User: The target is a translation elongation factor-like protein from the Terrabacteria group: MTEFQVQGIKVGNVEEFRWRFMDALIRLDMSLRVGDKVQIVGPDTDFRQTIRQIRVYHEKVKRGKPGQRVWVPVEEHVRPGDAVVVISRPEEGPRQRLGSA
The starting minibinder is: MSEREREREREAEGRKRRLGRALERMRRESGLYSPSVEFQVQKYVITGDPDSGRRLIRSLRRFARRNPEARELAEAFIAVVEELLEEAARQ

The two are predicted to dock like this:
């Protein structure tokens, strides 16, 4: 197996995982945004996903802020302690595609 | 409910049945438990996303590497996942 590791910004750690909701509670040290591509990594964990939803308590938000604990649906099984690293963040808004292609 | 919606429900139910049967067989015949495989089965059953199916294949390959005695079971399971992915791609 070959993995490409991209230098990124660690934004937090998984505190809890819930089977019923297939989501993880992440304690944030840095902002996490809907649309971010993250790598979640730990002793038994290594995968990437796009963040599609973030909840603070019961509210959907577009951004989790430093110091918050957020619920995030996960694409693969995670464990407490796993690091969450933002590896790319899409540009704000959809307008950039007109000029670049 | 439209006919198109009924078709999607049949496809989702078939996916659930085929993946559940494969998972049950692998657990029973191997005697092994993998949280990663179980999670990915549940995720692919619920979402139907090709990405979830590909993640399930990766999880099964890892399982086979760690458990050579269950390699044939894992490969049979992968074949089921590949078939489902191919069927979805024909849409």
């Amino acid at each position: 197996m070959t993995e490409f590791q991209v230098q990124g910004i660690k934004v937090g750690n998984v505190e809890e995982f819930r089977w019923r909701f297939m989501d993880a509670l992440i304690r944030l040290d840095m902002s996490l945004r809907v649309g971010d591509k993250v790598q979640i990594v730990g002793p038994d964990t290594d995968f990437r996903q796009t963040i599609r939803q973030i909840r603070v308590y019961h509210e959907k938000v577009k951004r989790g802020k430093p110091g918050q604990r957020v619920w995030v649906p996960v694409e693969e099984h995670v464990r407490p302690g796993d690091a969450v690293v933002v590896i790319s963040r899409p540009e704000e808004g959809p307008r950039q595609r007109l000029g670049s292609a | 409910m439209s006919e198109r919606e009924r078709e999607r429900e049949r496809e989702a139910e078939g996916r659930k049945r085929r993946l559940g049967r494969a998972l049950e067989r692998m657990r029973r015949e191997s005697g092994l438990y993998s949280p990663s495989v179980e999670f990915q089965v549940q995720k692919y059953v619920i979402t139907g996303d090709p990405d979830s199916g590909r993640r399930l294949i990766r999880s099964l390959r890892r399982f086979a590497r760690r458990n050579p005695e269950a390699r044939e079971l894992a490969e049979a399971f992968i074949a089921v996942v590949e078939e489902l992915l191919e069927e979805a791609a024909r849409q």
Where do they meet?

Expert: The binder's second and third helices cover a site that combines the target's Phe17, Trp19 and Met22, a strand carrying Arg48, and an acidic loop from Val74 to His77. Every structure and binding effect here is predicted, not measured.

User: Each round builds on the best design so far, beginning with that sequence. What does the swap K43I do?

Expert: Predicted affinity falls sharply, so Lys43 stays. In the binder's second helix, this lysine lies against the target's Met22 and Glu75 and hydrogen-bonds to the Val74 backbone. Isoleucine cannot make that bond, which may be why no reliable complex emerges.

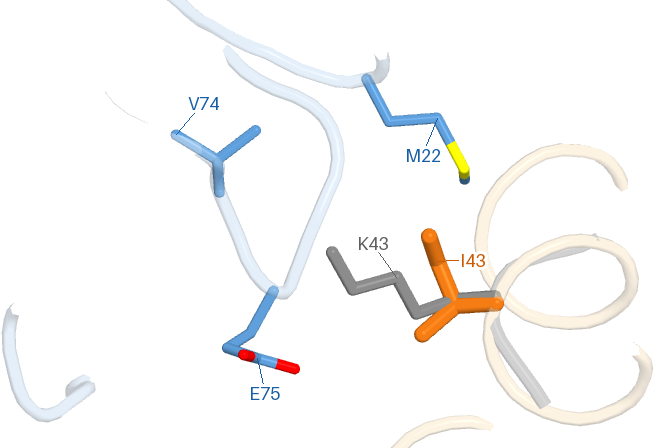
K43I overlaid on the earlier pose near Met22, Val74 and Glu75, with the old side chain gray, the new one orange and target residues blue. Throughout, dashed lines are the polar contacts of just the one model drawn; some don't hold up in repeat predictions, and the text doesn't count them.

User: What about K43L with R55A?

Expert: The pair ranks far lower, with no dependable pose, and is dropped. Leucine also lacks lysine's amine. Alanine removes the third helix's Arg55, which hydrogen-bonds to the target's Arg48 backbone, rests against Glu75 and forms a salt bridge with Glu76. Either loss could be responsible.

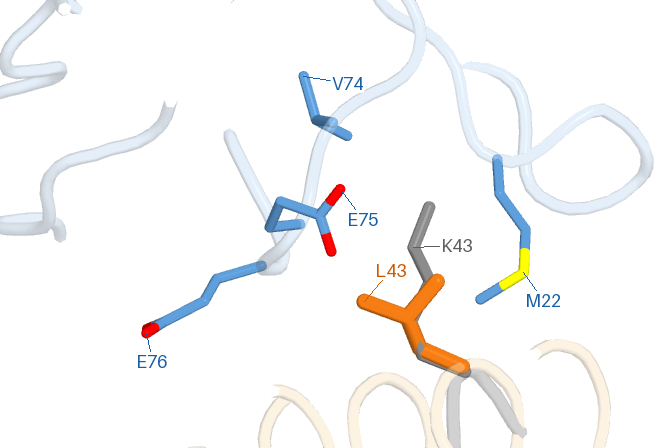
K43L overlaid on the earlier pose, with target Met22, Val74, Glu75 and Glu76.

User: How does Q40N fare?

Expert: Predicted affinity decreases greatly, and Gln40 remains. From the second helix, glutamine touches the target's Glu76 and hydrogen-bonds to the Glu75 backbone. Asparagine is one carbon shorter and may not sit as well against the loop, though its binding mode is too uncertain to tell.

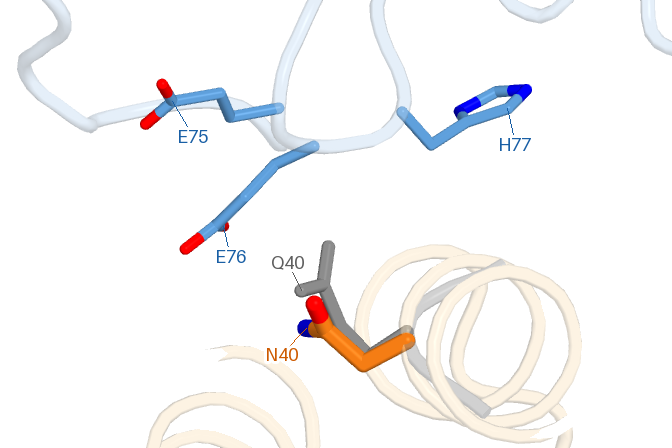
Q40N beside target Glu75, Glu76 and His77.

User: And F39L?

Expert: It ranks much lower and is discarded. The binder's Phe39 sits at the center of the site, among the target's Phe17, Trp19, Met22 and the loop from Val74 to His77. Leucine gives no convincing pose, probably because it cannot fill the space a broad ring does.

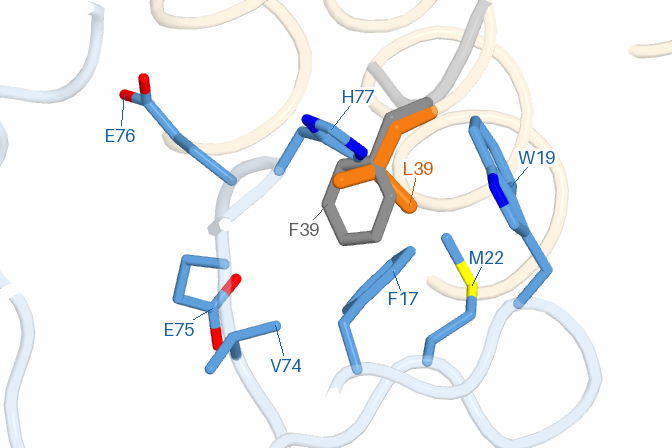
F39L overlaid on the earlier pose, amid target Phe17, Trp19, Met22 and Val74 through His77.

User: What happens with R62I?

Expert: Predicted affinity falls steeply, so Arg62 is retained. This third-helix residue only grazes the target's Glu76, yet isoleucine leaves the binder without a trustworthy placement. So light a contact does not explain the result, although positive charge near the acidic loop might help.

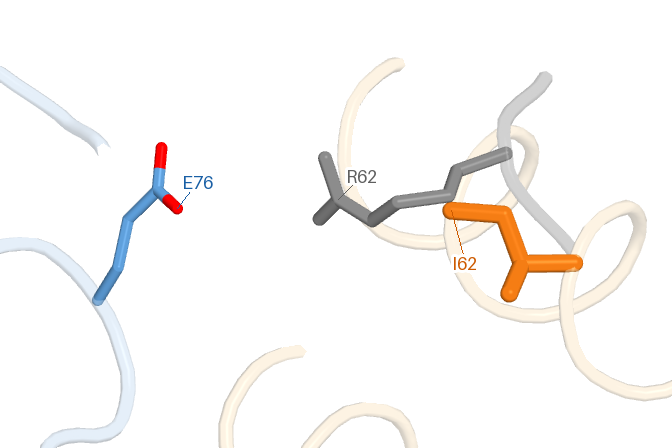
R62I with target Glu76.

User: What does S52A do?

Expert: Predicted affinity increases, making this the best design so far. Neither serine nor alanine at this third-helix position keeps steady contact with the target, so the interface offers no explanation. Alanine generally favors helices, which could contribute.

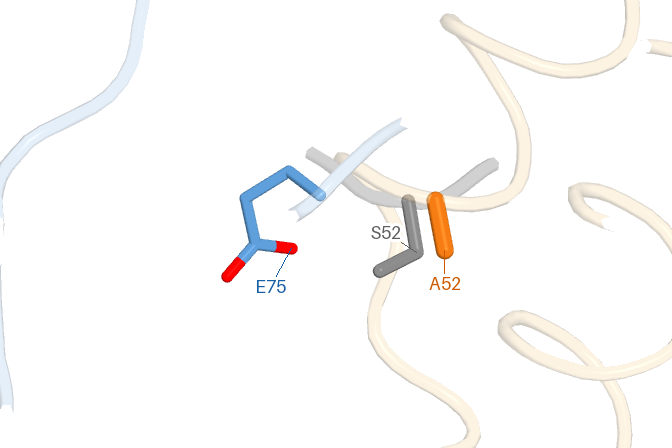
S52A with target Glu75.

User: And R55K?

Expert: This variant ranks far lower and is set aside. Lysine keeps the charge but yields no reliable pose. Arginine's longer reach and flat, branched tip may be what let it engage the target's Arg48 backbone and Glu76 together.

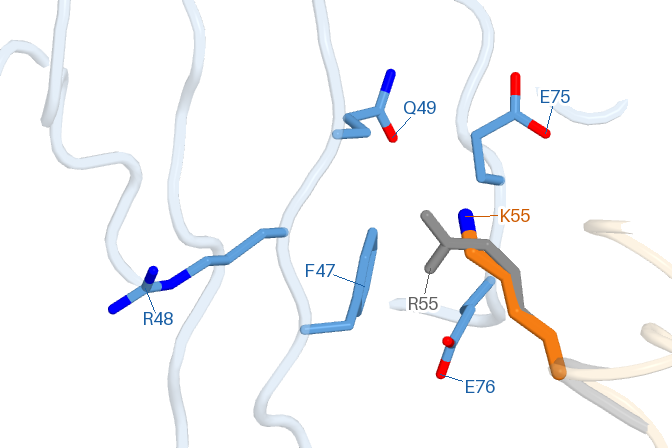
R55K overlaid on the earlier pose, with target Phe47, Arg48, Gln49, Glu75 and Glu76.

User: How about R55Y?

Expert: Predicted affinity decreases sharply, and Arg55 stays. Tyrosine can donate a hydrogen bond, but its rigid, uncharged ring cannot form the salt bridge to the target's Glu76. No clear binding arrangement appears.

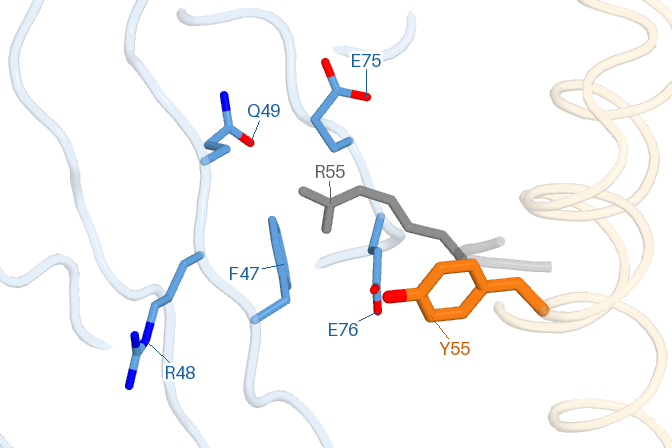
R55Y with target Phe47, Arg48, Gln49, Glu75 and Glu76.

User: What comes of S36T with R66H?

Expert: Together they rank much lower, and neither is kept. In the second helix, Ser36 brushes the target's His77, while threonine brushes both His77 and Arg79. In the third, Arg66 has a salt bridge to the target's Asp44, whereas histidine makes no lasting contact. The two effects cannot be separated.

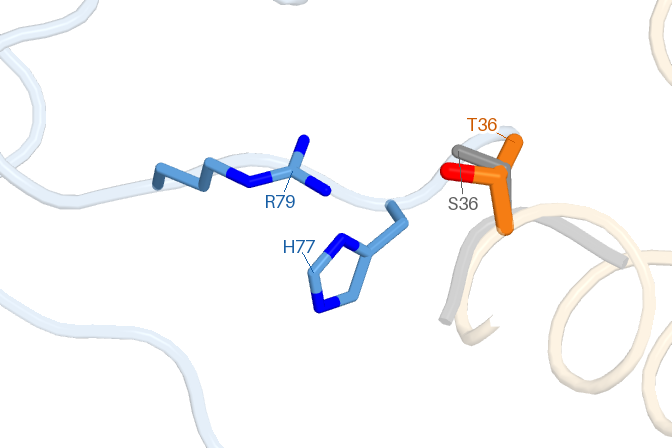
S36T beside target His77 and Arg79.

User: What about F39M?

Expert: A large fall in predicted affinity leaves Phe39 in place. Methionine is hydrophobic and flexible but, like leucine, produces no dependable complex. The space between the target's Trp19, Met22 and loop appears to suit a flat aromatic ring.

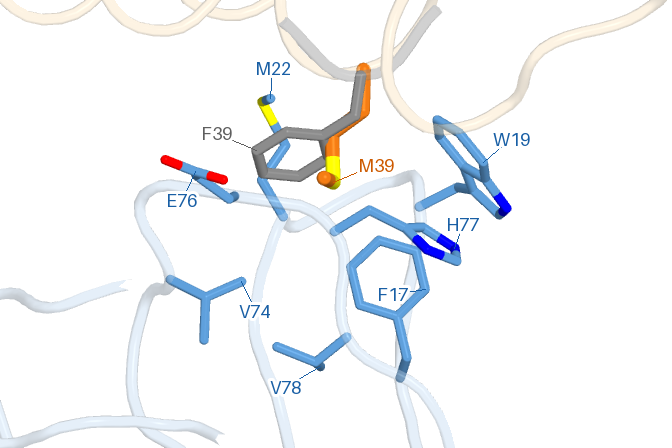
F39M overlaid on the earlier pose, amid target Phe17, Trp19, Met22, Val74, Glu76, His77 and Val78.

User: And Q40L?

Expert: Predicted affinity rises, and the swap is carried forward. Leucine gives up the hydrogen bond to the target's Glu75 backbone but still lies against Glu76, perhaps fitting its nonpolar stem better. Elsewhere, the binder's Ile46 gains contact with the target's Met22, and Arg66 loses its salt bridge to Asp44. Neither lost bond seems essential.

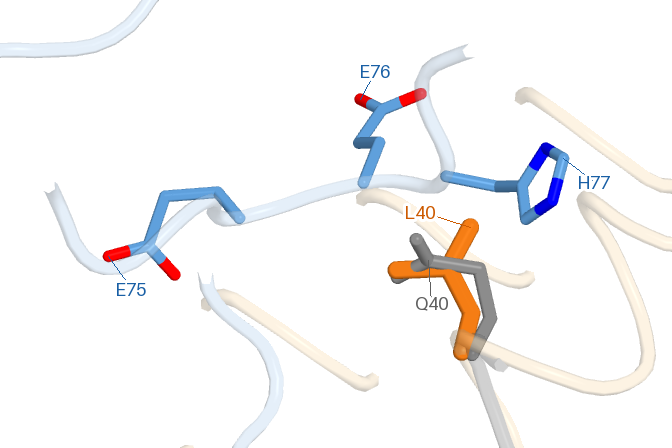
Q40L beside target Glu75, Glu76 and His77.

User: What do E38Q and A52S do together?

Expert: The pair ranks higher and becomes the best design so far. In the second helix, Gln38 rests on the target's Trp19 as glutamate did, while the restored Ser52 lightly touches Glu75. Shedding a negative charge may suit this acidic site. Since alanine ranked higher earlier, E38Q is the likelier contributor, but it is not tested alone.

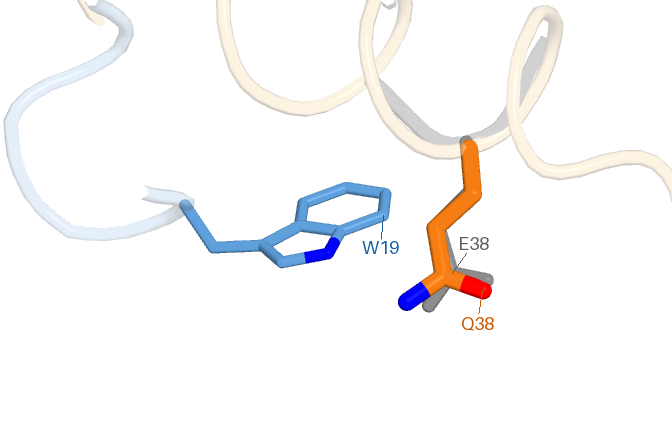
E38Q beside target Trp19.

User: How does R55H turn out?

Expert: Predicted affinity falls a long way, so arginine remains. Histidine is shorter and mostly neutral, and probably cannot span from the target's Arg48 backbone to Glu76. The pose is again unreliable.

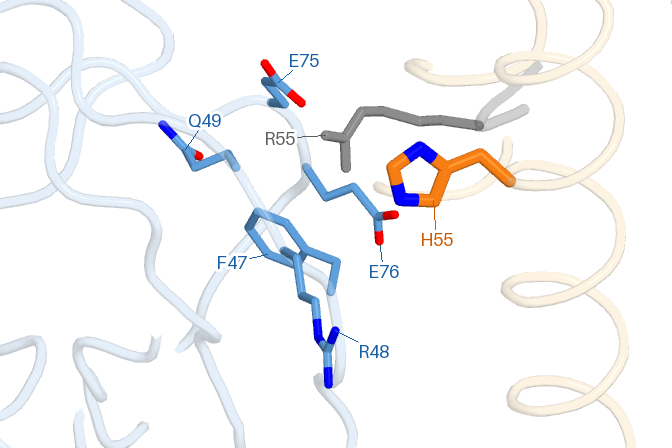
R55H with target Phe47, Arg48, Gln49, Glu75 and Glu76.

User: And L40F?

Expert: It ranks far lower, and Leu40 stays. Phenylalanine still touches the target's Glu76, but the binder's Lys43 loses its hydrogen bond to the Val74 backbone, along with its packing and salt bridge to Glu75. The bulkier ring may disturb how the helix sits on the loop.

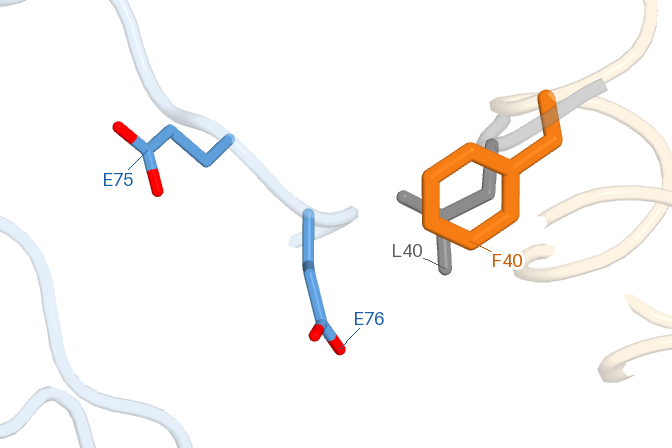
L40F beside target Glu75 and Glu76.

User: What about L40N?

Expert: Predicted affinity decreases heavily, so the swap is dropped. Leucine's contact with the target's Glu76 gives way to an uncertain pose. The two residues are similar in shape, suggesting that a polar group so near the backbone fits poorly here. Glutamine holds its amide farther out.

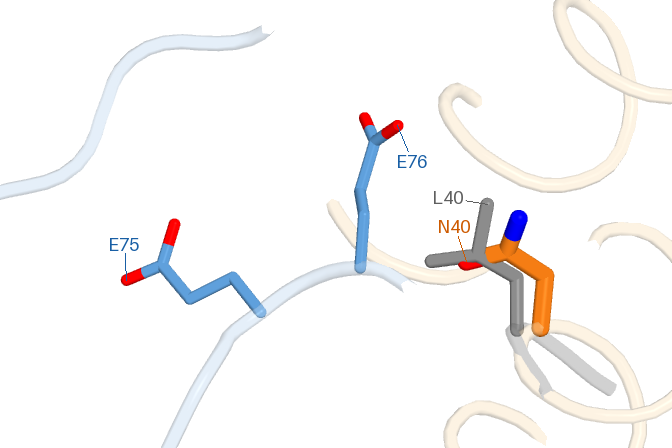
L40N beside target Glu75 and Glu76.

User: What does S36N do?

Expert: Predicted affinity increases, and Asn36 is kept. Serine only skims the target's Asp44 and His77. Asparagine settles against His77 and hydrogen-bonds to its backbone and to Glu76. Its longer reach and its amide, both donor and acceptor, plausibly secure this end of the loop.

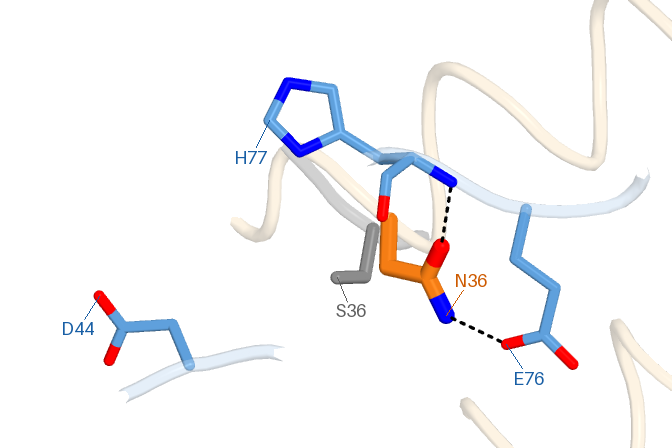
S36N with target Asp44, Glu76 and His77.

User: Which design is best overall?

Expert: The one from that round, which ranks far higher than the start and has a confidently predicted interface. It carries S36N, E38Q and Q40L, with position 52 back to serine.
Its sequence is: MSEREREREREAEGRKRRLGRALERMRRESGLYSPNVQFLVQKYVITGDPDSGRRLIRSLRRFARRNPEARELAEAFIAVVEELLEEAARQ

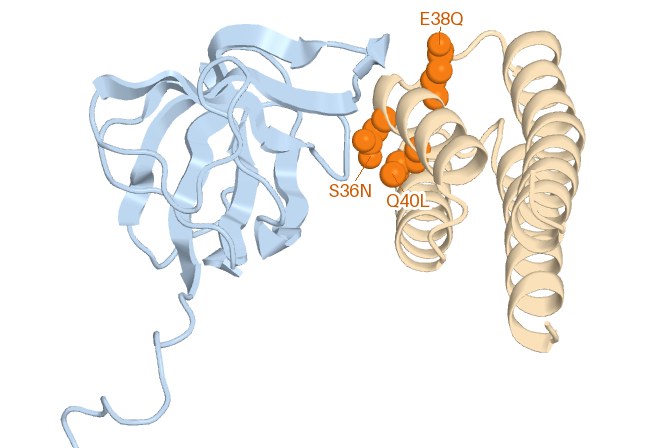
The final complex, with the target pale blue, the binder pale orange and side chains that differ from the start as orange spheres.

User: So what does this target want from a binder?

Expert: The predictions favor an aromatic anchor surrounded by side chains that grip the acidic loop. The binder's Phe39 fills the space by the target's Phe17, Trp19 and Met22. Long, positive side chains hold the loop, with Lys43 reaching Val74 and Glu75, and Arg55 linking Glu76 to the Arg48 backbone. Asn36 adds hydrogen bonds at Glu76 and His77, and position 40 does best with medium-sized, nonpolar leucine. Neutral Gln38 against Trp19 looks useful, on weaker evidence.

They disfavor leucine or methionine at 39, isoleucine at 43, asparagine or phenylalanine at 40, and every replacement tried for Arg55, even lysine. Arg62 also seems worth keeping, however little it touches the target.